The target was the bacterial molybdopterin synthase sulfur carrier subunit: MNHEPISEDIQITVKLFAIFQEILATDEMQITLASGTSVSQIFDRLVSQHPHLEKWRSLTRYAVNLNFAEPQTILKNGDEVALIPPVSGG

The starting antibody Fv, numbered sequentially along each chain, was: VH: EVQLVQSGAEVKKPGDSLKISCKGSGYTSGIILVGWVRQKPGKGLEWMGIIMMEYSNKRYSPSSLGQVSISVDKSISTAYLQWSSLKASDTAMYYCARSVFDYDKKYWSIQFQYWGQGTLVTVSS VL: QSVLTQPPSVSAAPGQKVTISCSGSNSNIGGLYVSWYQQLPETAPKLLIYENNKRPSGIPDRFSGSKSGTSATLGITGLQTGDEADYYCGTYDNSLGIYVFGTGTKVTVL

Every structure and outcome here was predicted, with no input from binding measurements.

## Mutant 1: heavy Y103D, light Y92Q

This pair scored far below the starting design, the first baseline. Light Tyr92 in CDR-L3 had packed against target Asn65 and Asn67 and hydrogen-bonded to the Asn65 backbone. Heavy Tyr103 in CDR-H3 had grazed target Arg61, Pro85 and Val87. The mutant had no reliable pose, and losing either ring could have been responsible.

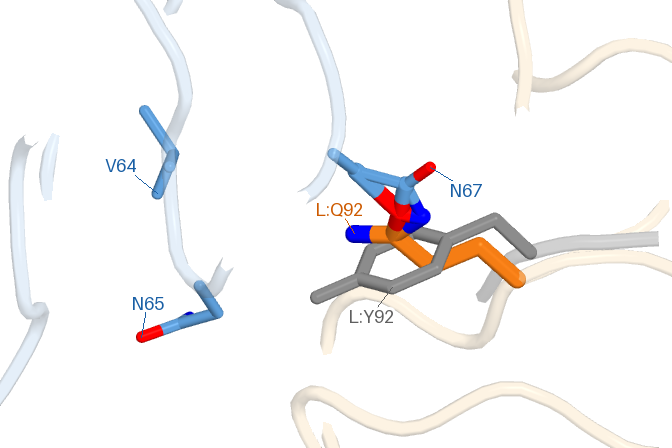
Light Y92Q is shown with the old side chain gray, the new one orange, and target Val64, Asn65 and Asn67 blue. Each close-up shows one of several predicted models, with close polar atoms joined by dashes; some don't hold up in repeat predictions, and the text doesn't count them.

## Mutant 2: heavy I50L, light Y92P

The predicted effect was negative. Heavy Ile50 in CDR-H2 had rested on target Leu66, but the mutant could not be placed confidently. Proline removed the light Tyr92 ring and may have distorted CDR-L3, although the reshaped heavy side chain could also have mattered.

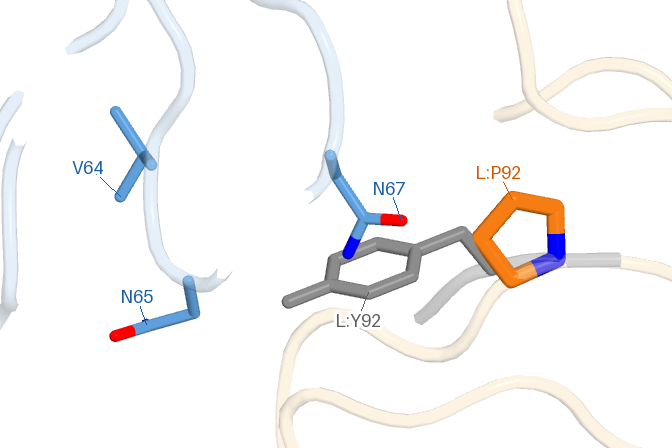
Light Y92P is shown with target Val64, Asn65 and Asn67.

## Mutant 3: heavy W108Y

The modelled interface improved, and heavy W108Y entered the baseline. In CDR-H3, tryptophan had packed against target Phe68, whereas tyrosine only brushed Asn67 and Phe68. A smaller ring may have been easier to accommodate, but the contacts did not explain the gain.

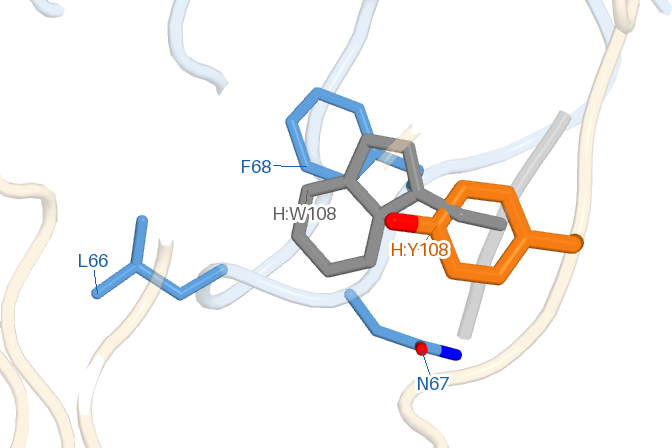
Heavy W108Y appears beside target Leu66, Asn67 and Phe68.

## Mutant 4: heavy N57I, heavy K105R

These came out about level with the baseline and were not kept. In CDR-H2, heavy Ile57 retained asparagine's contact with target Phe17 and added Leu66. In CDR-H3, heavy Arg105 just reached target Arg61, where lysine had lacked a steady partner. Heavy Met52 gained packing against target Leu66 and Phe68, and heavy Tyr55 against target Ile84, yet the extra contact brought no net benefit.

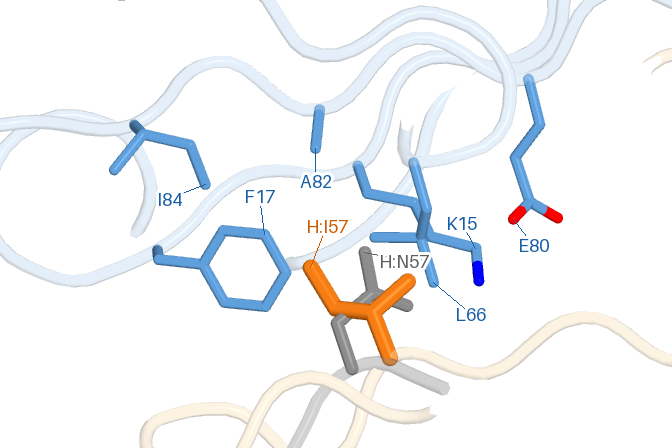
Heavy N57I is drawn with target residues including Phe17, Leu66 and Ile84.

## Mutant 5: heavy N57I, light Y33R

This combination came out far behind in the prediction, and no dependable pose emerged. Light Tyr33 in CDR-L1 had made no consistent target contact. Since heavy N57I had been tolerated in mutant 4, suspicion fell on the arginine, whose charge may have unsettled neighbouring loops, but it was never tested alone.

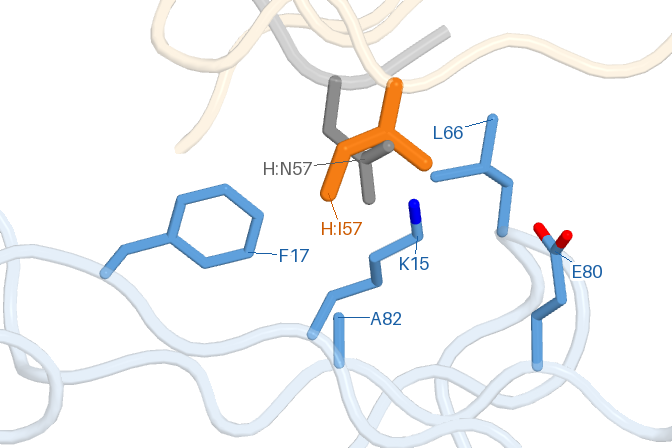
Heavy N57I is shown near target Lys15, Phe17, Leu66, Glu80 and Ala82.

## Mutant 6: heavy F101N

The predicted effect was roughly neutral, so the baseline stood. Heavy Phe101 in CDR-H3 had lain against target Arg61 and Phe68. Asparagine kept the Phe68 contact and hydrogen-bonded to Arg61, as did the backbone of heavy Asp102. Light Tyr92 also switched its hydrogen bond from the backbone of target Asn65 to the side chain. Polar bonds apparently made up for the lost ring.

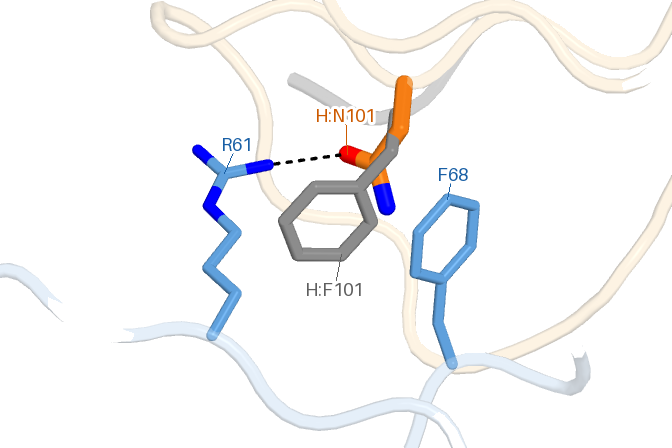
Heavy F101N appears with target Arg61 and Phe68.

## Mutant 7: heavy Y108P, light G97D

The modelled interface deteriorated sharply, leaving no trustworthy pose. The old contacts had been marginal: heavy Tyr108 with target Asn67 and Phe68, and light Gly97 in CDR-L3 with target Asn65. Adding proline and removing glycine both restrict the backbone, so altered loop shape was a plausible cause.

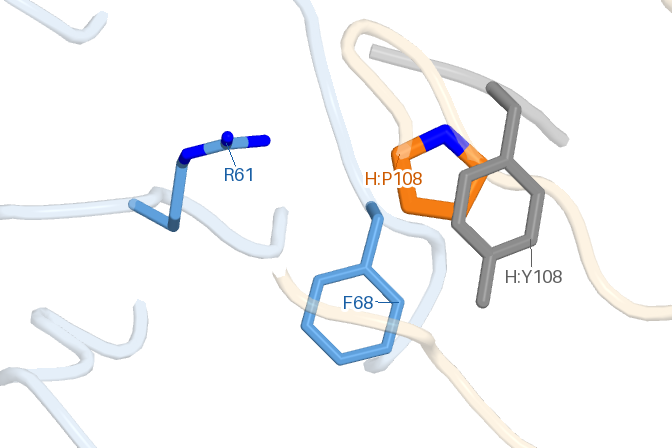
Heavy Y108P is drawn beside target Arg61 and Phe68.

## Mutant 8: heavy Y103W, heavy I110N

This CDR-H3 pair scored above the baseline and was carried forward. In the baseline model, heavy Tyr103 had packed against target Arg61, Pro86 and Val87 and hydrogen-bonded to the Pro85 backbone. Tryptophan instead lay against Arg61, Pro85 and Pro86. Heavy Asn110 only skimmed target Asn67, giving up isoleucine's packing and backbone hydrogen bond there.

Elsewhere, heavy Ile31 gained target Val87 and heavy Met52 gained target Phe68. A broad indole plausibly suited the arginine and proline surface, but neither substitution could be credited alone.

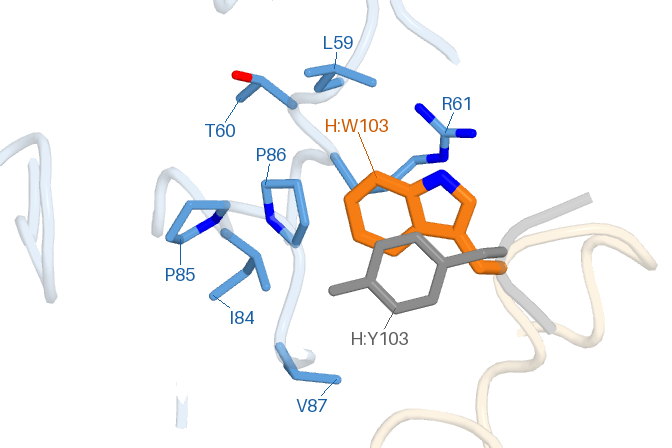
Heavy Y103W is shown among target residues including Arg61, Pro85, Pro86 and Val87.

## Mutant 9: heavy R59P, heavy N110A

The predicted effect was strongly negative. Heavy Arg59 in CDR-H2 had both packed against and hydrogen-bonded to target Asn65, while heavy Asn110 had little contact with target Asn67. Proline could not supply that bond and may have strained the backbone, though with two substitutions and an uncertain pose this remained an inference.

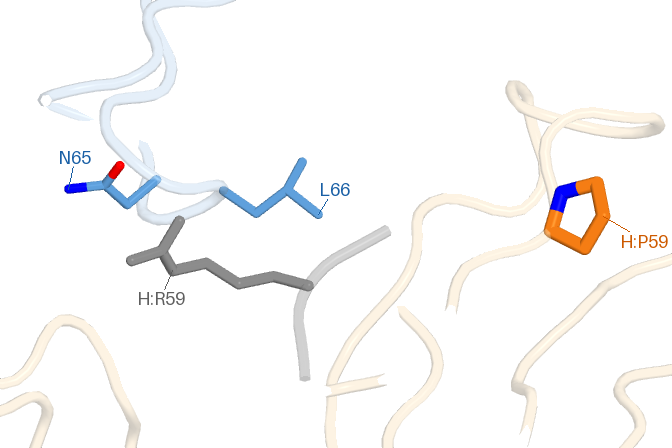
Heavy R59P is laid onto the earlier design's pose, beside target Asn65 and Leu66.

## Mutant 10: heavy N57I

Alone on the updated baseline, this substitution came out behind in the prediction. Isoleucine again added target Leu66 to the Phe17 contact, but heavy Ile31 lost target Val87. The local gain may have cost a better fit elsewhere.

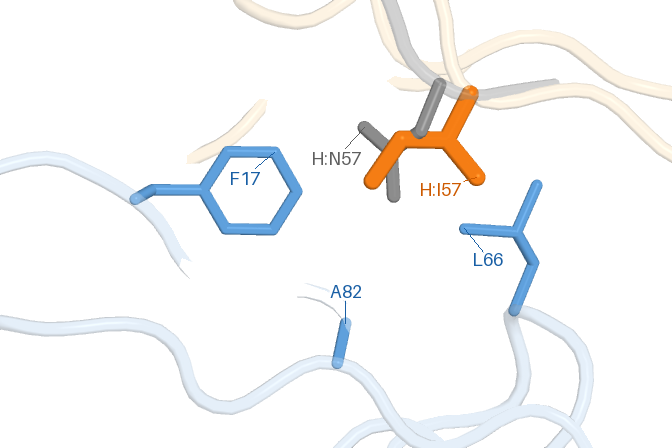
Heavy N57I appears with target Phe17, Leu66 and Ala82.

## Mutant 11: heavy L33I

This CDR-H1 substitution scored below the baseline. Leucine had spanned target Leu66 and Phe68, while isoleucine reached only Phe68, and heavy Ile31 again lost target Val87. Both side chains are hydrophobic and equal in size, so the position of the branch seemed to matter.

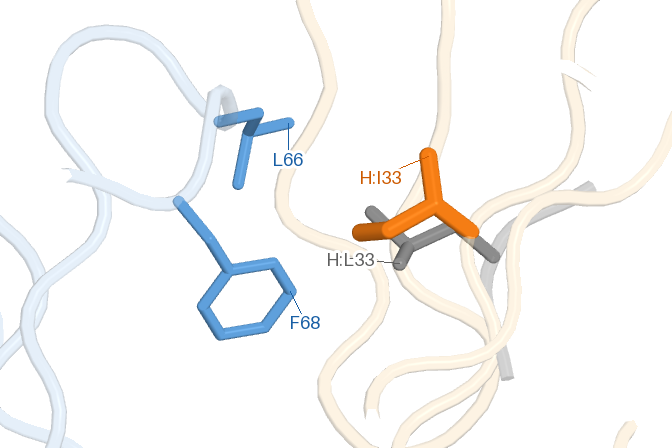
Heavy L33I is drawn with target Leu66 and Phe68.

## Mutant 12: heavy Y55D, heavy Y108L

The modelled interface deteriorated badly, and the pose shifted. Heavy Tyr55 in CDR-H2 had packed against target Phe17, whereas aspartate merely grazed Lys15. Heavy Tyr108, by now resting on target Glu70, gave way to a leucine with no stable contact.

Heavy Ile31 and Met52 moved onto target Phe17 and off Phe68, with Ile31 also leaving target Val87, and heavy Asn57 hydrogen-bonded to target Glu80. A charge beside the hydrophobic patch may have driven the slide, but its effect was not isolated.

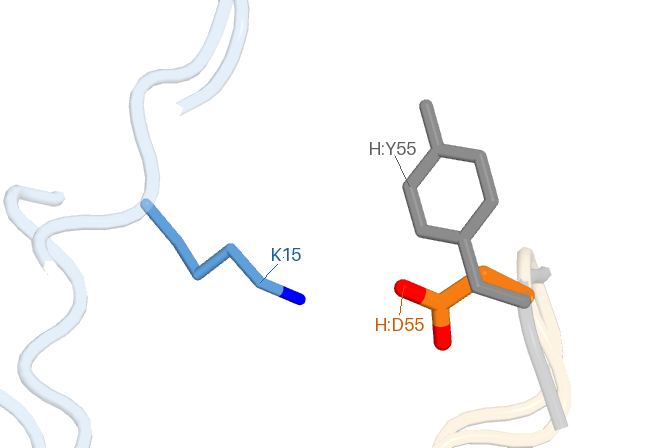
Heavy Y55D is shown near target Lys15, with the old binder laid onto the new pose.

## Mutant 13: heavy M52N

This mutant scored far below the baseline and gave no convincing pose. Heavy Met52 in CDR-H2 had bridged target Phe68 and Ile84. Asparagine was probably too short and too polar to cover that greasy surface.

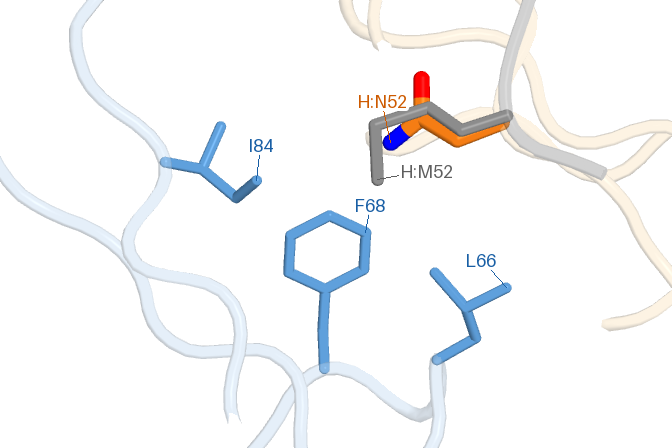
Heavy M52N is laid onto the earlier design's pose, with target Leu66, Phe68 and Ile84.

## Mutant 14: heavy E54S, light S95H

Together these had a negative predicted effect. Heavy position 54 in CDR-H2 lacked steady target contact before and after, and light position 95 in CDR-L3 only brushed target Lys76 either way. Heavy Tyr108 picked up target Ala69 while heavy Met52 lost target Phe68. That loss may have mattered, as the substituted residues' own contacts offered no explanation.

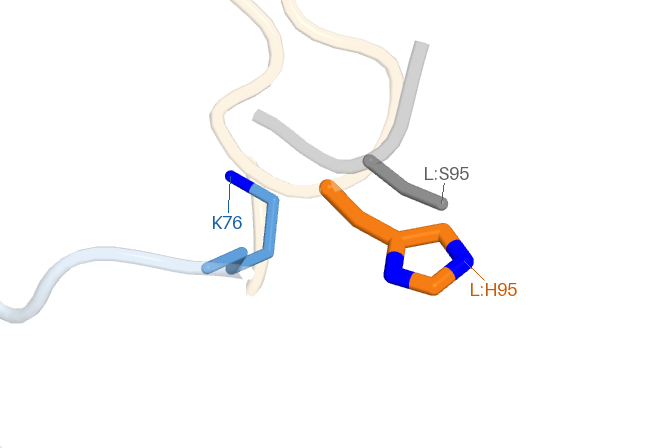
Light S95H appears beside target Lys76.

## Mutant 15: heavy L33N

In the prediction this came out far behind. Asparagine kept the contact with target Phe68 but traded leucine's packing on target Leu66 for a hydrogen bond to its backbone. Heavy Trp103 gained target Val87, and heavy Asn110 packed against and hydrogen-bonded to target Asn67, while heavy Met52 lost target Phe68. Taken with heavy L33I, this suggested that leucine's nonpolar fit was worth more than the added bonds.

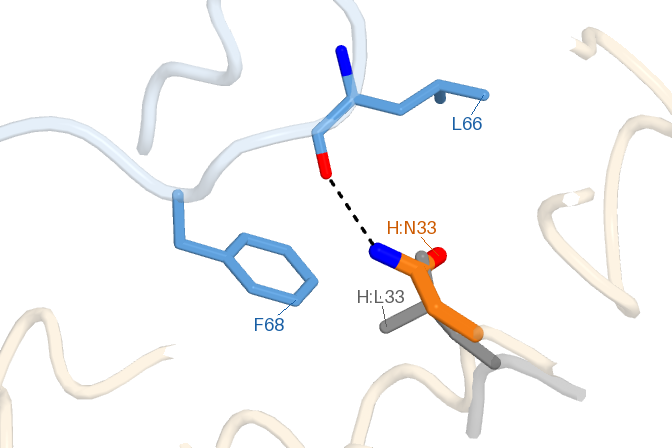
Heavy L33N is shown with target Leu66 and Phe68.

## Mutant 16: heavy Y55W, light Y33Q

The predicted effect was positive, and both substitutions were kept. Heavy Trp55 held tyrosine's contact with target Phe17 and extended across Ile84, Pro85 and Val87. Light Gln33, like the tyrosine before it, had no lasting target contact. Wider hydrophobic coverage was the likelier explanation, though the two were not separated.

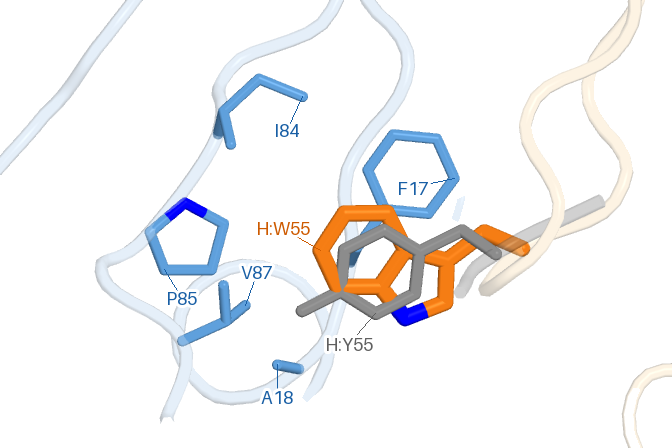
Heavy Y55W is drawn with target Phe17, Ala18, Ile84, Pro85 and Val87.

## What the predictions favored

Mutant 16 was the best design and scored far above the start, with moderate confidence in its modelled interface. It carried heavy Y55W, Y103W, W108Y and I110N, plus light Y33Q: VH: EVQLVQSGAEVKKPGDSLKISCKGSGYTSGIILVGWVRQKPGKGLEWMGIIMMEWSNKRYSPSSLGQVSISVDKSISTAYLQWSSLKASDTAMYYCARSVFDWDKKYYSNQFQYWGQGTLVTVSS VL: QSVLTQPPSVSAAPGQKVTISCSGSNSNIGGLQVSWYQQLPETAPKLLIYENNKRPSGIPDRFSGSKSGTSATLGITGLQTGDEADYYCGTYDNSLGIYVFGTGTKVTVL

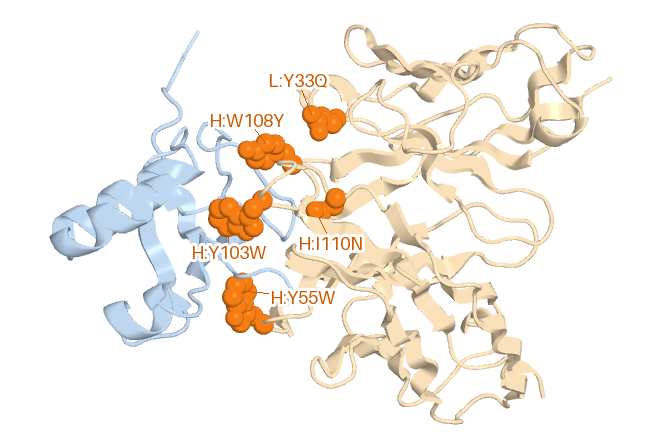
The final complex is shown with the target pale blue, the binder pale orange, and side chains that differ from the start as orange spheres.

The predictions favored broad, well-fitted nonpolar coverage. Tryptophans at heavy 55 and 103 covered target Phe17, Arg61 and the stretch from Ile84 to Val87, while heavy Ile31, Leu33, Ile50 and Met52 met target Leu66, Phe68, Ile84 and Val87. Hydrogen bonds served the polar edge: heavy Arg59, heavy Asn110 and light Tyr92 engaged target Val64 through Asn67, and the light Asn94 backbone held target Lys76. Heavy 101 accepted phenylalanine or asparagine, and heavy 108 did better with tyrosine than tryptophan.

The clearest things to avoid were asparagine at heavy 33 or 52 and isoleucine at heavy 33 or 57. Introducing proline into the loops or swapping tyrosines for charged residues also fared poorly, although that evidence came only from paired substitutions.